# Nanobody variants against ribosomal protein uL11

The target was large ribosomal subunit protein uL11B/uL11C from Bacillus cereus.

Target sequence: MAKKVLKVVKIQLPAGKANPAPPVGTVLGPTGVNIMMVCKEYNALTQGQAGMIIPAEITIYEDRSFSMKIKTAPVAELLKREAGISKGSGEPNKSKIGSITEEKLREIAEYKFPDMNAASVEAAMRTIEGTARSMGITVQK

Starting nanobody, numbered sequentially along the chain: QLQLVESGGGLVQAGGSMRLSCAASRNITNFMLGWHRQAPGKQRELVAKIQAGQIYYADSVKGRFTISRDNTKNTVYLQMNSLKVEDTAVYYCAALDLEPFKFYWGQGTQVTVSS

The predicted pose of the binder on its target:
């Protein structure tokens, strides 16, 4: 029999750097889960991904046990890094603050595809290009 | 900086099995590793990936294909069972480093499944 799910919590942290302090403790404390064990699992699963923000989906069960699924890095973070910027443009229509190649866009889409609800890599590329445009990043063909 | 070389492809009858290997030029322990394929006239698609022990399979191959790795040999495998004609494609090994974000691709190996 599958355990009954109490709650699903999503967190985004720098890989390998989960610890019980806020904001992790704040998000997980009300659930009754062993926060230290969650952090240890997150850090183990994200080993080798240092330098990236890695989301995780934590399923917490009625007996206060948990399971964890590591997700792909956020599109906005990937785009900023590839375009060489630290934040997106506040006014993307007035200024372009970086660019990426179409080849790199496809690679990002292929990486993200399992976590995206898109019918094809090409559809995922169009979605990611939309995000790039909202950030002031152009795609060079 | 990282070279990937696929082997093990060839011709196989439908219903048969084949094992692909991908040799890496250096340690691959911390890479996301995967297999992609490109059928004639189609775009490249993800077949399977493995990262920190978490494994993904495309729906079209789930239950038939198994990805594995041997870090001591710097090698990634794809065991393909119950092959179908629609599995015919060039299969590419891929390794992804997230910092910096960079895919490394092999040259590909042809898999042809005949009826």
């Amino acid at each position: 029999m599958a355990k009954k799910v109490l709650k699903v919590v999503k967190i985004q942290l720098p890989a390998g750097k989960a610890n019980p302090a806020p904001p992790v403790g704040t998000v997980l404390g009300p659930t009754g889960v062993n926060i230290m064990m969650v952090c240890k699992e997150y850090n183990a699963l994200t080993q080798g991904q240092a330098g990236m923000i890695i989301p995780a989906e934590i399923t917490i069960y009625e007996d206060r046990s948990f399971s964890m699924k590591i997700k792909t890095a956020p599109v906005a973070e990937l785009l900023k890094r590839e375009a060489g910027i630290s934040k997106g443009s506040g006014e993307p229509n007035k200024s372009k603050i970086g660019s990426i190649t179409e080849e790199k866009l496809r690679e990002i889409a292929e990486y993200k595809f399992p976590d995206m609800n898109a019918a094809s890599v090409e559809a995922a590329m169009r979605t990611i290009e939309g995000t790039a445009r909202s950030m002031g990043i152009t795609v060079q063909k | 900086q990282l070279q990937l070389v696929e082997s093990g492809g060839g011709l196989v009858q439908a219903g048969g099995s084949m094992r692909l290997s991908c040799a890496a030029s250096r340690n691959i322990t911390n890479f996301m590793l995967g297999w992609h394929r490109q059928a004639p006239g189609k775009q490249r698609e993800l077949v399977a990936k493995i990262q920190a022990g978490q494994i993904y399979y495309a729906d079209s191959v789930k239950g038939r294909f198994t990805i594995s790795r041997d870090n001591t040999k710097n090698t990634v495998y794809l065991q393909m069972n119950s092959l179908k004609v629609e599995d015919t494609a060039v299969y590419y090994c891929a390794a992804l480093d997230l910092e910096p974000f960079k895919f490394y691709w092999g040259q590909g190996t042809q898999v042809t499944v005949s009826s």

All structures and all gains or losses in binding were computed predictions, and none was checked by experiment.

## Gln51Asp/Leu98Pro

Gln51Asp/Leu98Pro ranked far lower than the starting design, which served as the first template. In the template, CDR2 Gln51 hydrogen-bonded to target Gln49, and CDR3 Leu98 lay against target Gln49, Met52 and Tyr111. The variant could not be placed reliably on the target. Proline may have distorted the loop and aspartate may have been too short for the hydrogen bond, but the two effects could not be separated.

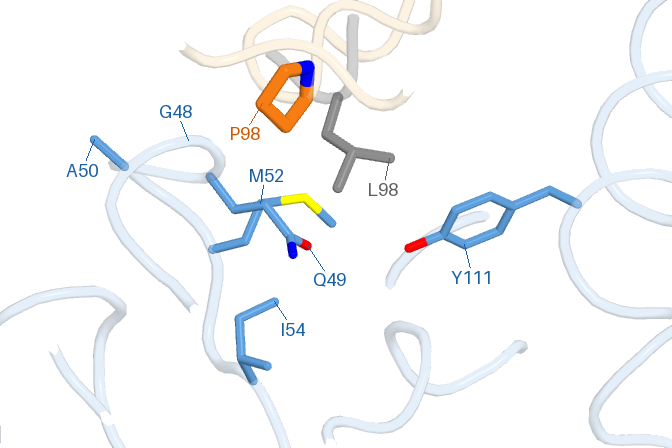
Leu98Pro, with the old side chain in gray, the new one in orange and target residues including Gln49, Met52 and Tyr111 in blue. The close-ups each come from a single predicted structure, whose polar contacts are dashed; only those that persist from model to model count as bonds in the text.

## Gln51Ser/Phe103Arg

Gln51Ser/Phe103Arg was predicted to weaken binding. Ser51 lost the hydrogen bond to target Gln49, while Arg103 in CDR3 exchanged packing against target Glu107 and Tyr111 for a salt bridge to Glu110. Binder Lys49 gained a hydrogen bond to the Tyr111 backbone, but framework contacts with target Arg106 and Pro114 disappeared. The new polar interactions apparently did not make up for these losses.

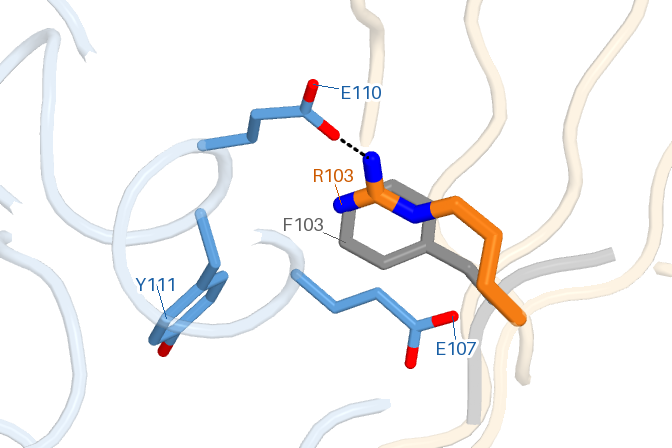
Phe103Arg beside target Glu107, Glu110 and Tyr111.

## Phe101Trp

The Phe101Trp variant scored below the template. CDR3 Phe101 sat among the target's helical residues Leu78, Glu82, Lys104, Glu107, Ile108 and Tyr111, with its backbone hydrogen-bonded to Lys104. Tryptophan added a hydrogen bond to Glu82 but lost contact with Lys104 and Glu107, suggesting that the larger ring fitted this pocket less well.

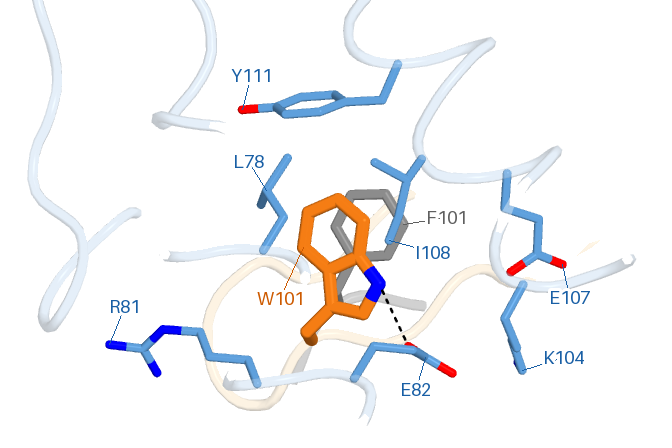
Phe101Trp among target Leu78, Glu82, Lys104, Ile108 and Tyr111.

## Leu98Gln

Leu98Gln was predicted to diminish binding sharply. Leucine had rested against target Gln49, Met52 and Tyr111, whereas the variant gave no dependable model of the complex. A polar amide was probably a poor partner for the methionine and the aromatic ring.

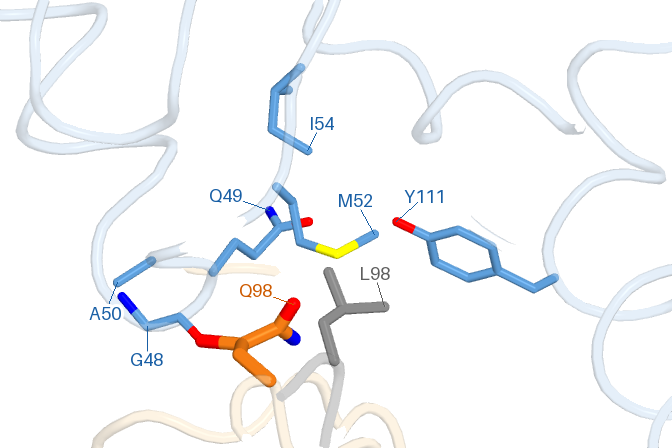
Leu98Gln near target Gln49, Met52 and Tyr111.

## Leu96Phe

With Leu96Phe in CDR3, the design ranked lower. Both side chains touched target Tyr111, and binder Lys49 gained a hydrogen bond to that residue's backbone. The contacts did not explain the decline.

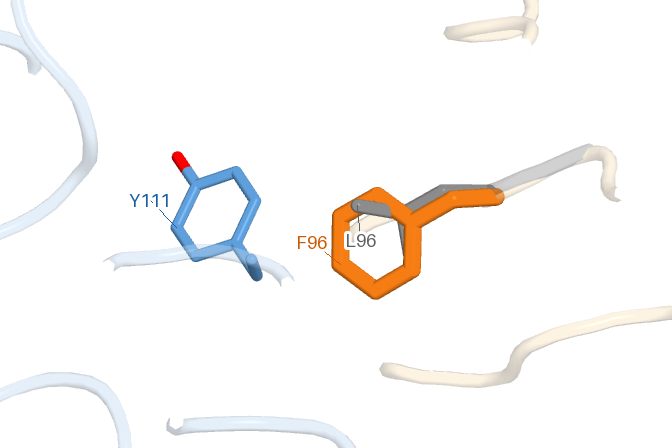
Leu96Phe next to target Tyr111.

## Leu98Lys

Leu98Lys scored far below the template. As with glutamine, leucine's contacts with target Gln49, Met52 and Tyr111 gave way to an uncertain binding mode. Partly burying a charge is costly, and the two results together suggested that this position needed a nonpolar side chain.

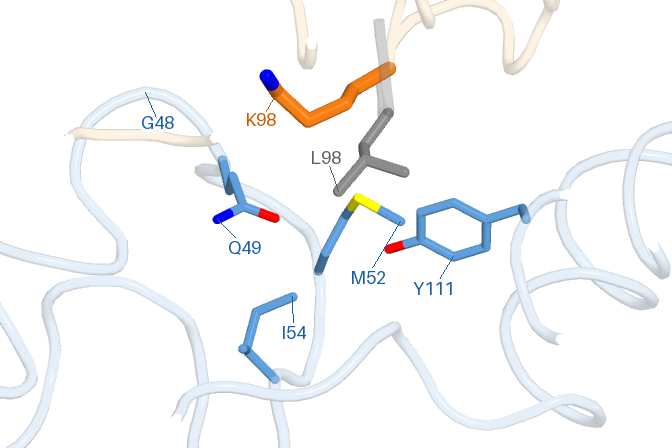
Leu98Lys with target Gln49, Met52, Ile54 and Tyr111.

## Phe101His

A large loss of binding was predicted for Phe101His, and the nanobody's position on the target became uncertain. Histidine is aromatic but smaller and more polar than phenylalanine, so it probably could not replace the hydrophobic contacts with target Leu78, Ile108 and Tyr111. The starting design remained the template.

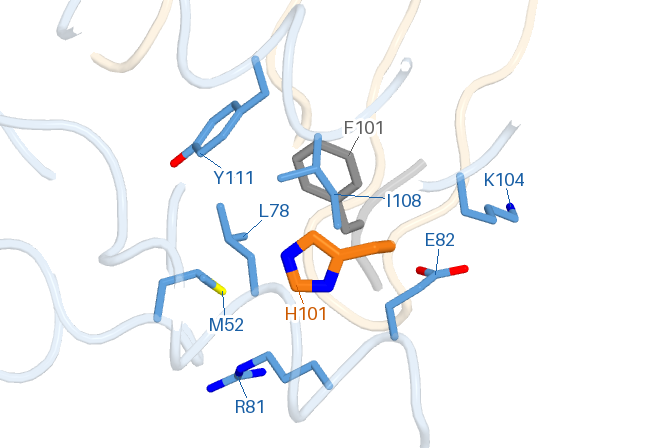
Phe101His with target Leu78, Glu82, Ile108 and Tyr111.

## Met32Glu

Met32Glu in CDR1 was predicted to strengthen binding, and the variant became the template. Glutamate lay against target Tyr111, as methionine had. Elsewhere, framework His36 met target Glu110, and binder Lys49 hydrogen-bonded to the Tyr111 backbone. The benefit may have been indirect, although the Lys49 bond had also appeared in lower-ranked variants and could not explain it alone.

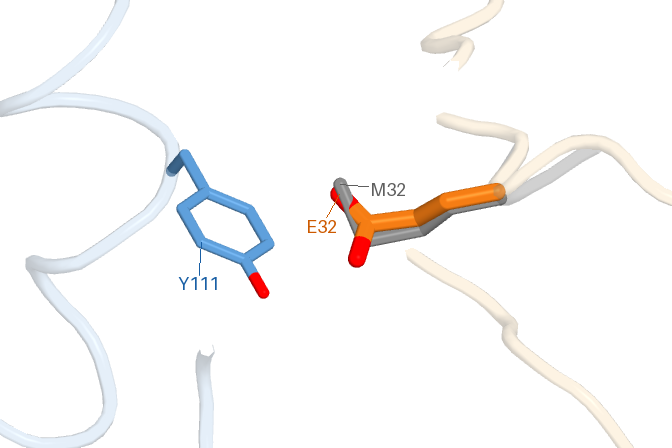
Met32Glu beside target Tyr111.

## Tyr56Trp

Tyr56Trp scored above the template and was carried forward with Glu32. Tyrosine at this CDR2 position had reached only target Pro114, whereas tryptophan covered Phe113 as well. The broader indole ring plausibly made better use of this nonpolar patch.

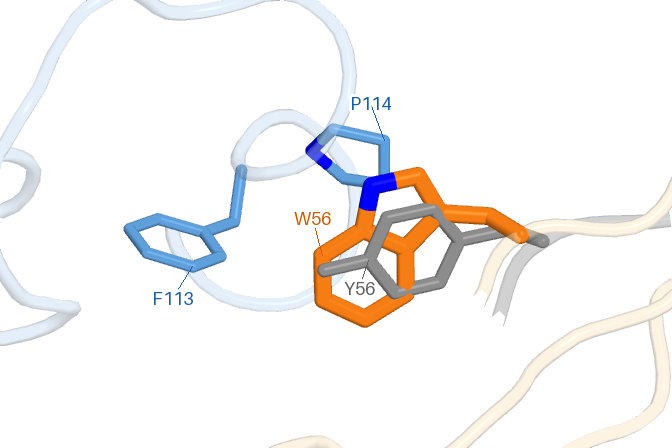
Tyr56Trp beside target Phe113 and Pro114.

## Ala52Asn/Trp56His

Ala52Asn/Trp56His ranked lower than the new template. Binder Asn52 kept alanine's contact with target Leu45 and added hydrogen bonds to the backbones of Leu45 and Gln47, and binder Gln54 also reached Leu45. However, His56 no longer touched target Phe113, and binder His36, Gln43 and Lys49 lost contacts with target Glu110, Arg106 and Pro114, respectively. The smaller ring may have cost more than the hydrogen bonds returned, but neither change was tested alone.

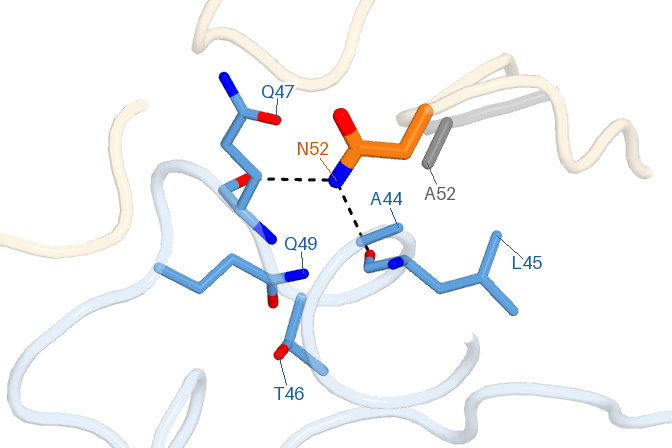
Ala52Asn near target Leu45, Gln47 and Gln49.

## Glu99Gln

Glu99Gln left the ranking about the same and was not adopted. CDR3 Glu99 had formed a salt bridge with target Arg81. Glutamine instead settled against target loop residues Gly51 and Met52, while binder Phe101 gained contact with target Glu82. The added packing appeared to offset the lost charge pair.

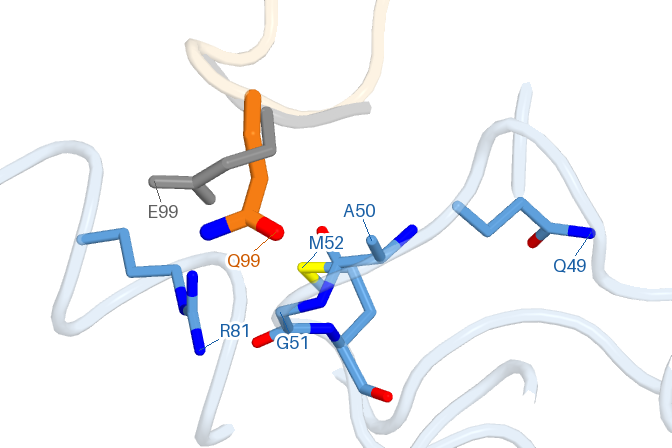
Glu99Gln with target Gly51, Met52 and Arg81.

## Ala52Met/Trp56Phe

The paired changes Ala52Met/Trp56Phe were predicted to diminish binding. The new methionine contacted target Gln49 and Ile70 in place of Leu45, and Phe56 retained target Pro114 but not Phe113. Binder Phe101 also picked up target Glu82. Tyrosine, histidine and phenylalanine at position 56 had all missed Phe113, which was consistent with a preference for tryptophan, although the change at position 52 could have contributed.

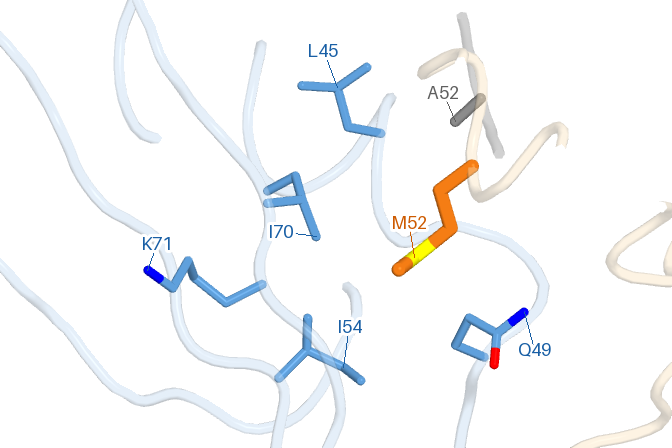
Ala52Met among target Leu45, Gln49 and Ile70.

## Leu98Phe

Leu98Phe scored about level with the template, which was retained. Phenylalanine kept leucine's contacts with target Gln49 and Tyr111, added Met52, and hydrogen-bonded through its backbone to Arg81. Binder Phe101 traded packing against target Lys104 for Glu82, Phe103 gained interactions with target Glu107 and Glu110, and framework contacts with Arg106 and Glu110 were lost. Set against glutamine and lysine, this result suggested that nonpolar character mattered more than exact shape at position 98.

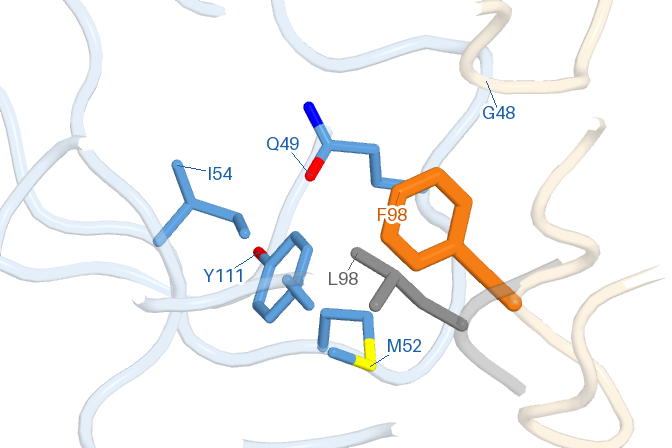
Leu98Phe beside target Gln49, Met52 and Tyr111.

## Gly53Arg/Glu99Gln

Gly53Arg/Glu99Gln was predicted to boost binding, and both changes entered the template. CDR2 Gly53 had made no lasting contact, whereas arginine formed a salt bridge with target Glu41 and lay along Leu45. Gln99 again met target Gly51 and Met52, this time with a hydrogen bond to Arg81 replacing the salt bridge. Binder Gln51 also bonded to the target Leu45 backbone, and Leu98 reached target Met52.

Because Glu99Gln alone had been neutral on the same template, the gain probably came from Arg53, by itself or together with Gln99. Arginine's long aliphatic stem and charged tip suited a helix presenting a leucine one turn from a glutamate.

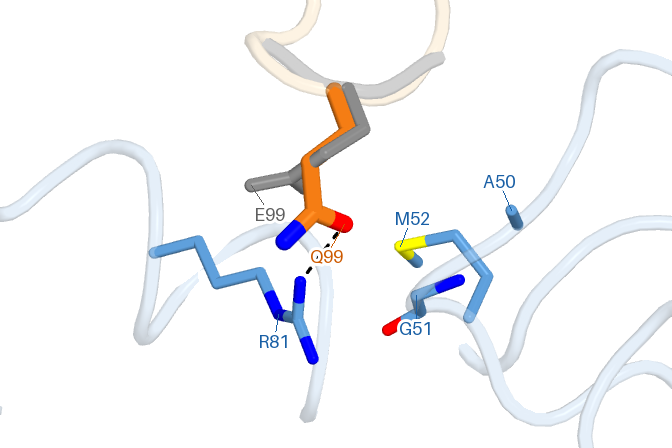
Glu99Gln near target Ala50, Gly51, Met52 and Arg81.

## Phe101Tyr

Phe101Tyr ranked far lower than the updated template. Tyrosine touched target Leu78, Arg81 and Glu82 but gave up Lys104, Glu107, Ile108 and Tyr111, along with the backbone hydrogen bond. New framework contacts with target Arg106 and Glu110 did not compensate. The pocket seemingly could not accommodate the added hydroxyl without displacing the ring.

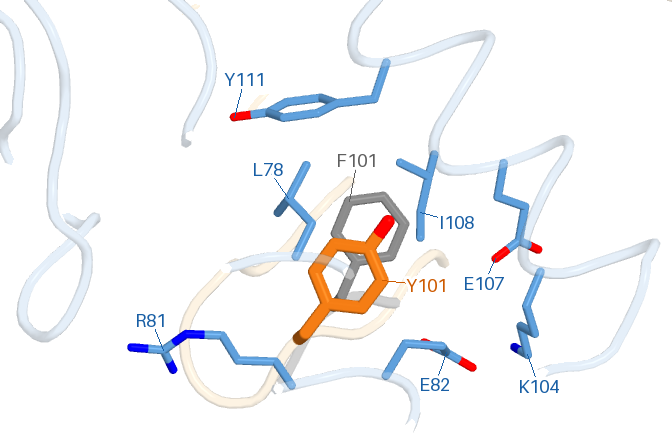
Phe101Tyr among target Leu78, Arg81, Glu82, Ile108 and Tyr111.

## Phe103Arg

As a single change, Phe103Arg was predicted to weaken binding greatly. Phenylalanine had rested against target Glu107 and Tyr111, but arginine only grazed these residues and Glu110. Binder Leu46, Gln51 and Phe101 also lost contacts with target Pro114, Leu45 and Lys104, respectively. Despite the nearby glutamates, an aromatic ring appeared more useful here than a positive charge, in line with the earlier Gln51Ser/Phe103Arg result.

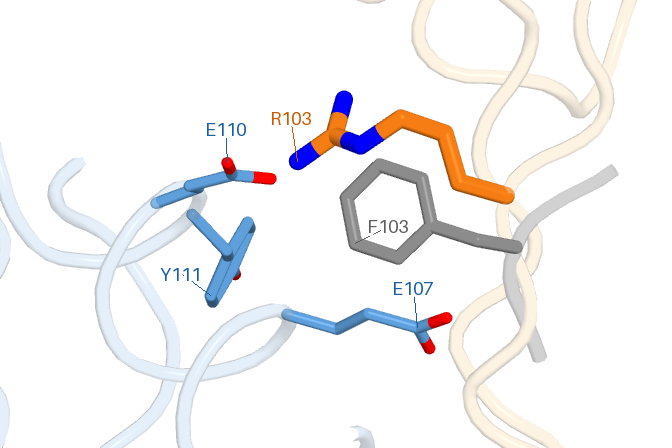
Phe103Arg with target Glu107, Glu110 and Tyr111.

## Lys102Arg

Predicted binding was essentially unchanged by Lys102Arg, and the template kept lysine. Both side chains made only marginal contact with target Lys104, so a swap that preserved the charge at this CDR3 position probably had little to alter.

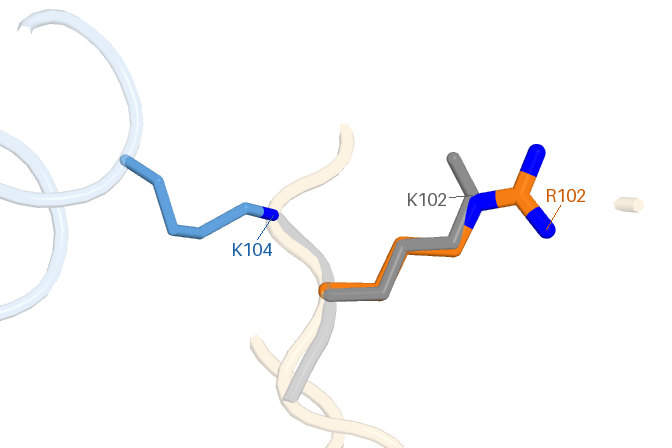
Lys102Arg near target Lys104.

## Ile28Val/Phe103Tyr

Ile28Val/Phe103Tyr ranked alongside the template and was not carried forward. Neither residue at CDR1 position 28 engaged the target consistently. Tyr103 stayed against target Glu107 and exchanged packing against Tyr111 for a hydrogen bond to its backbone. Binder Asn30, Leu46 and Lys49 gained contacts, while Glu32 lost target Tyr111 and Leu98 lost target Met52. Position 103 thus appeared to tolerate a hydroxyl that position 101 had not.

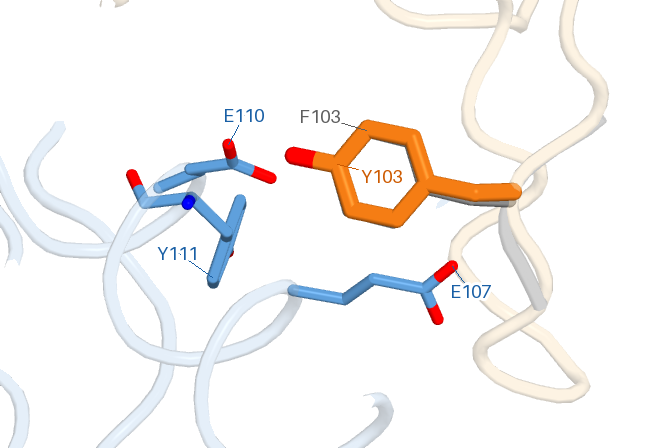
Phe103Tyr beside target Glu107, Glu110 and Tyr111.

## Met32Glu/Gly53Arg/Tyr56Trp/Glu99Gln

The best design combined Met32Glu, Gly53Arg, Tyr56Trp and Glu99Gln. It ranked far higher than the starting nanobody, and its interface was modelled with confidence.

Final sequence: QLQLVESGGGLVQAGGSMRLSCAASRNITNFELGWHRQAPGKQRELVAKIQARQIWYADSVKGRFTISRDNTKNTVYLQMNSLKVEDTAVYYCAALDLQPFKFYWGQGTQVTVSS

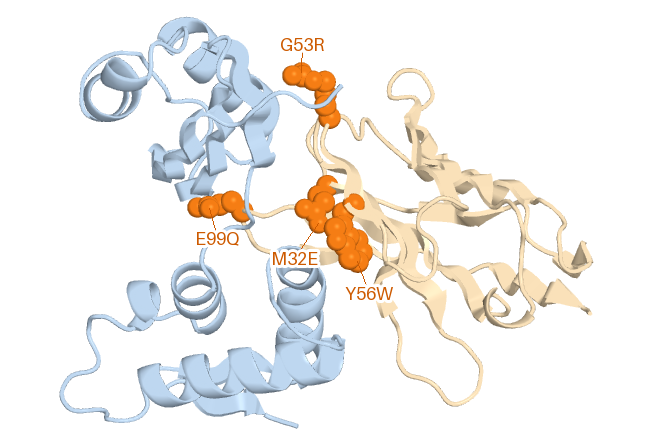
The final complex, with the target in pale blue, the binder in pale orange and the side chains that differ from the start as orange spheres.

## What the predictions favored

The predictions favored a hydrophobic CDR3 surface, formed by Leu96, Leu98, Phe101 and Phe103, around target Tyr111. Position 101 was the most selective, with phenylalanine outranking every other ring tried in the pocket lined by target Leu78 and Ile108. Position 98 accepted leucine or phenylalanine, position 103 accepted phenylalanine and apparently tyrosine, and position 96 preferred leucine to phenylalanine.

Around this core, the predictions favored long or broad CDR2 side chains that reached additional target surface: tryptophan at 56 across Phe113 and Pro114, and arginine at 53 against Glu41 and Leu45. Glutamate was preferred to methionine at 32 for less evident reasons, while glutamate and glutamine were comparable at 99.

The changes to avoid were polar or charged side chains at 98, larger or more polar rings at 101, arginine at 103, and smaller rings at 56 combined with larger residues at 52. New hydrogen bonds and salt bridges accompanied predicted gains when they supplemented the nonpolar packing, but not when they replaced it.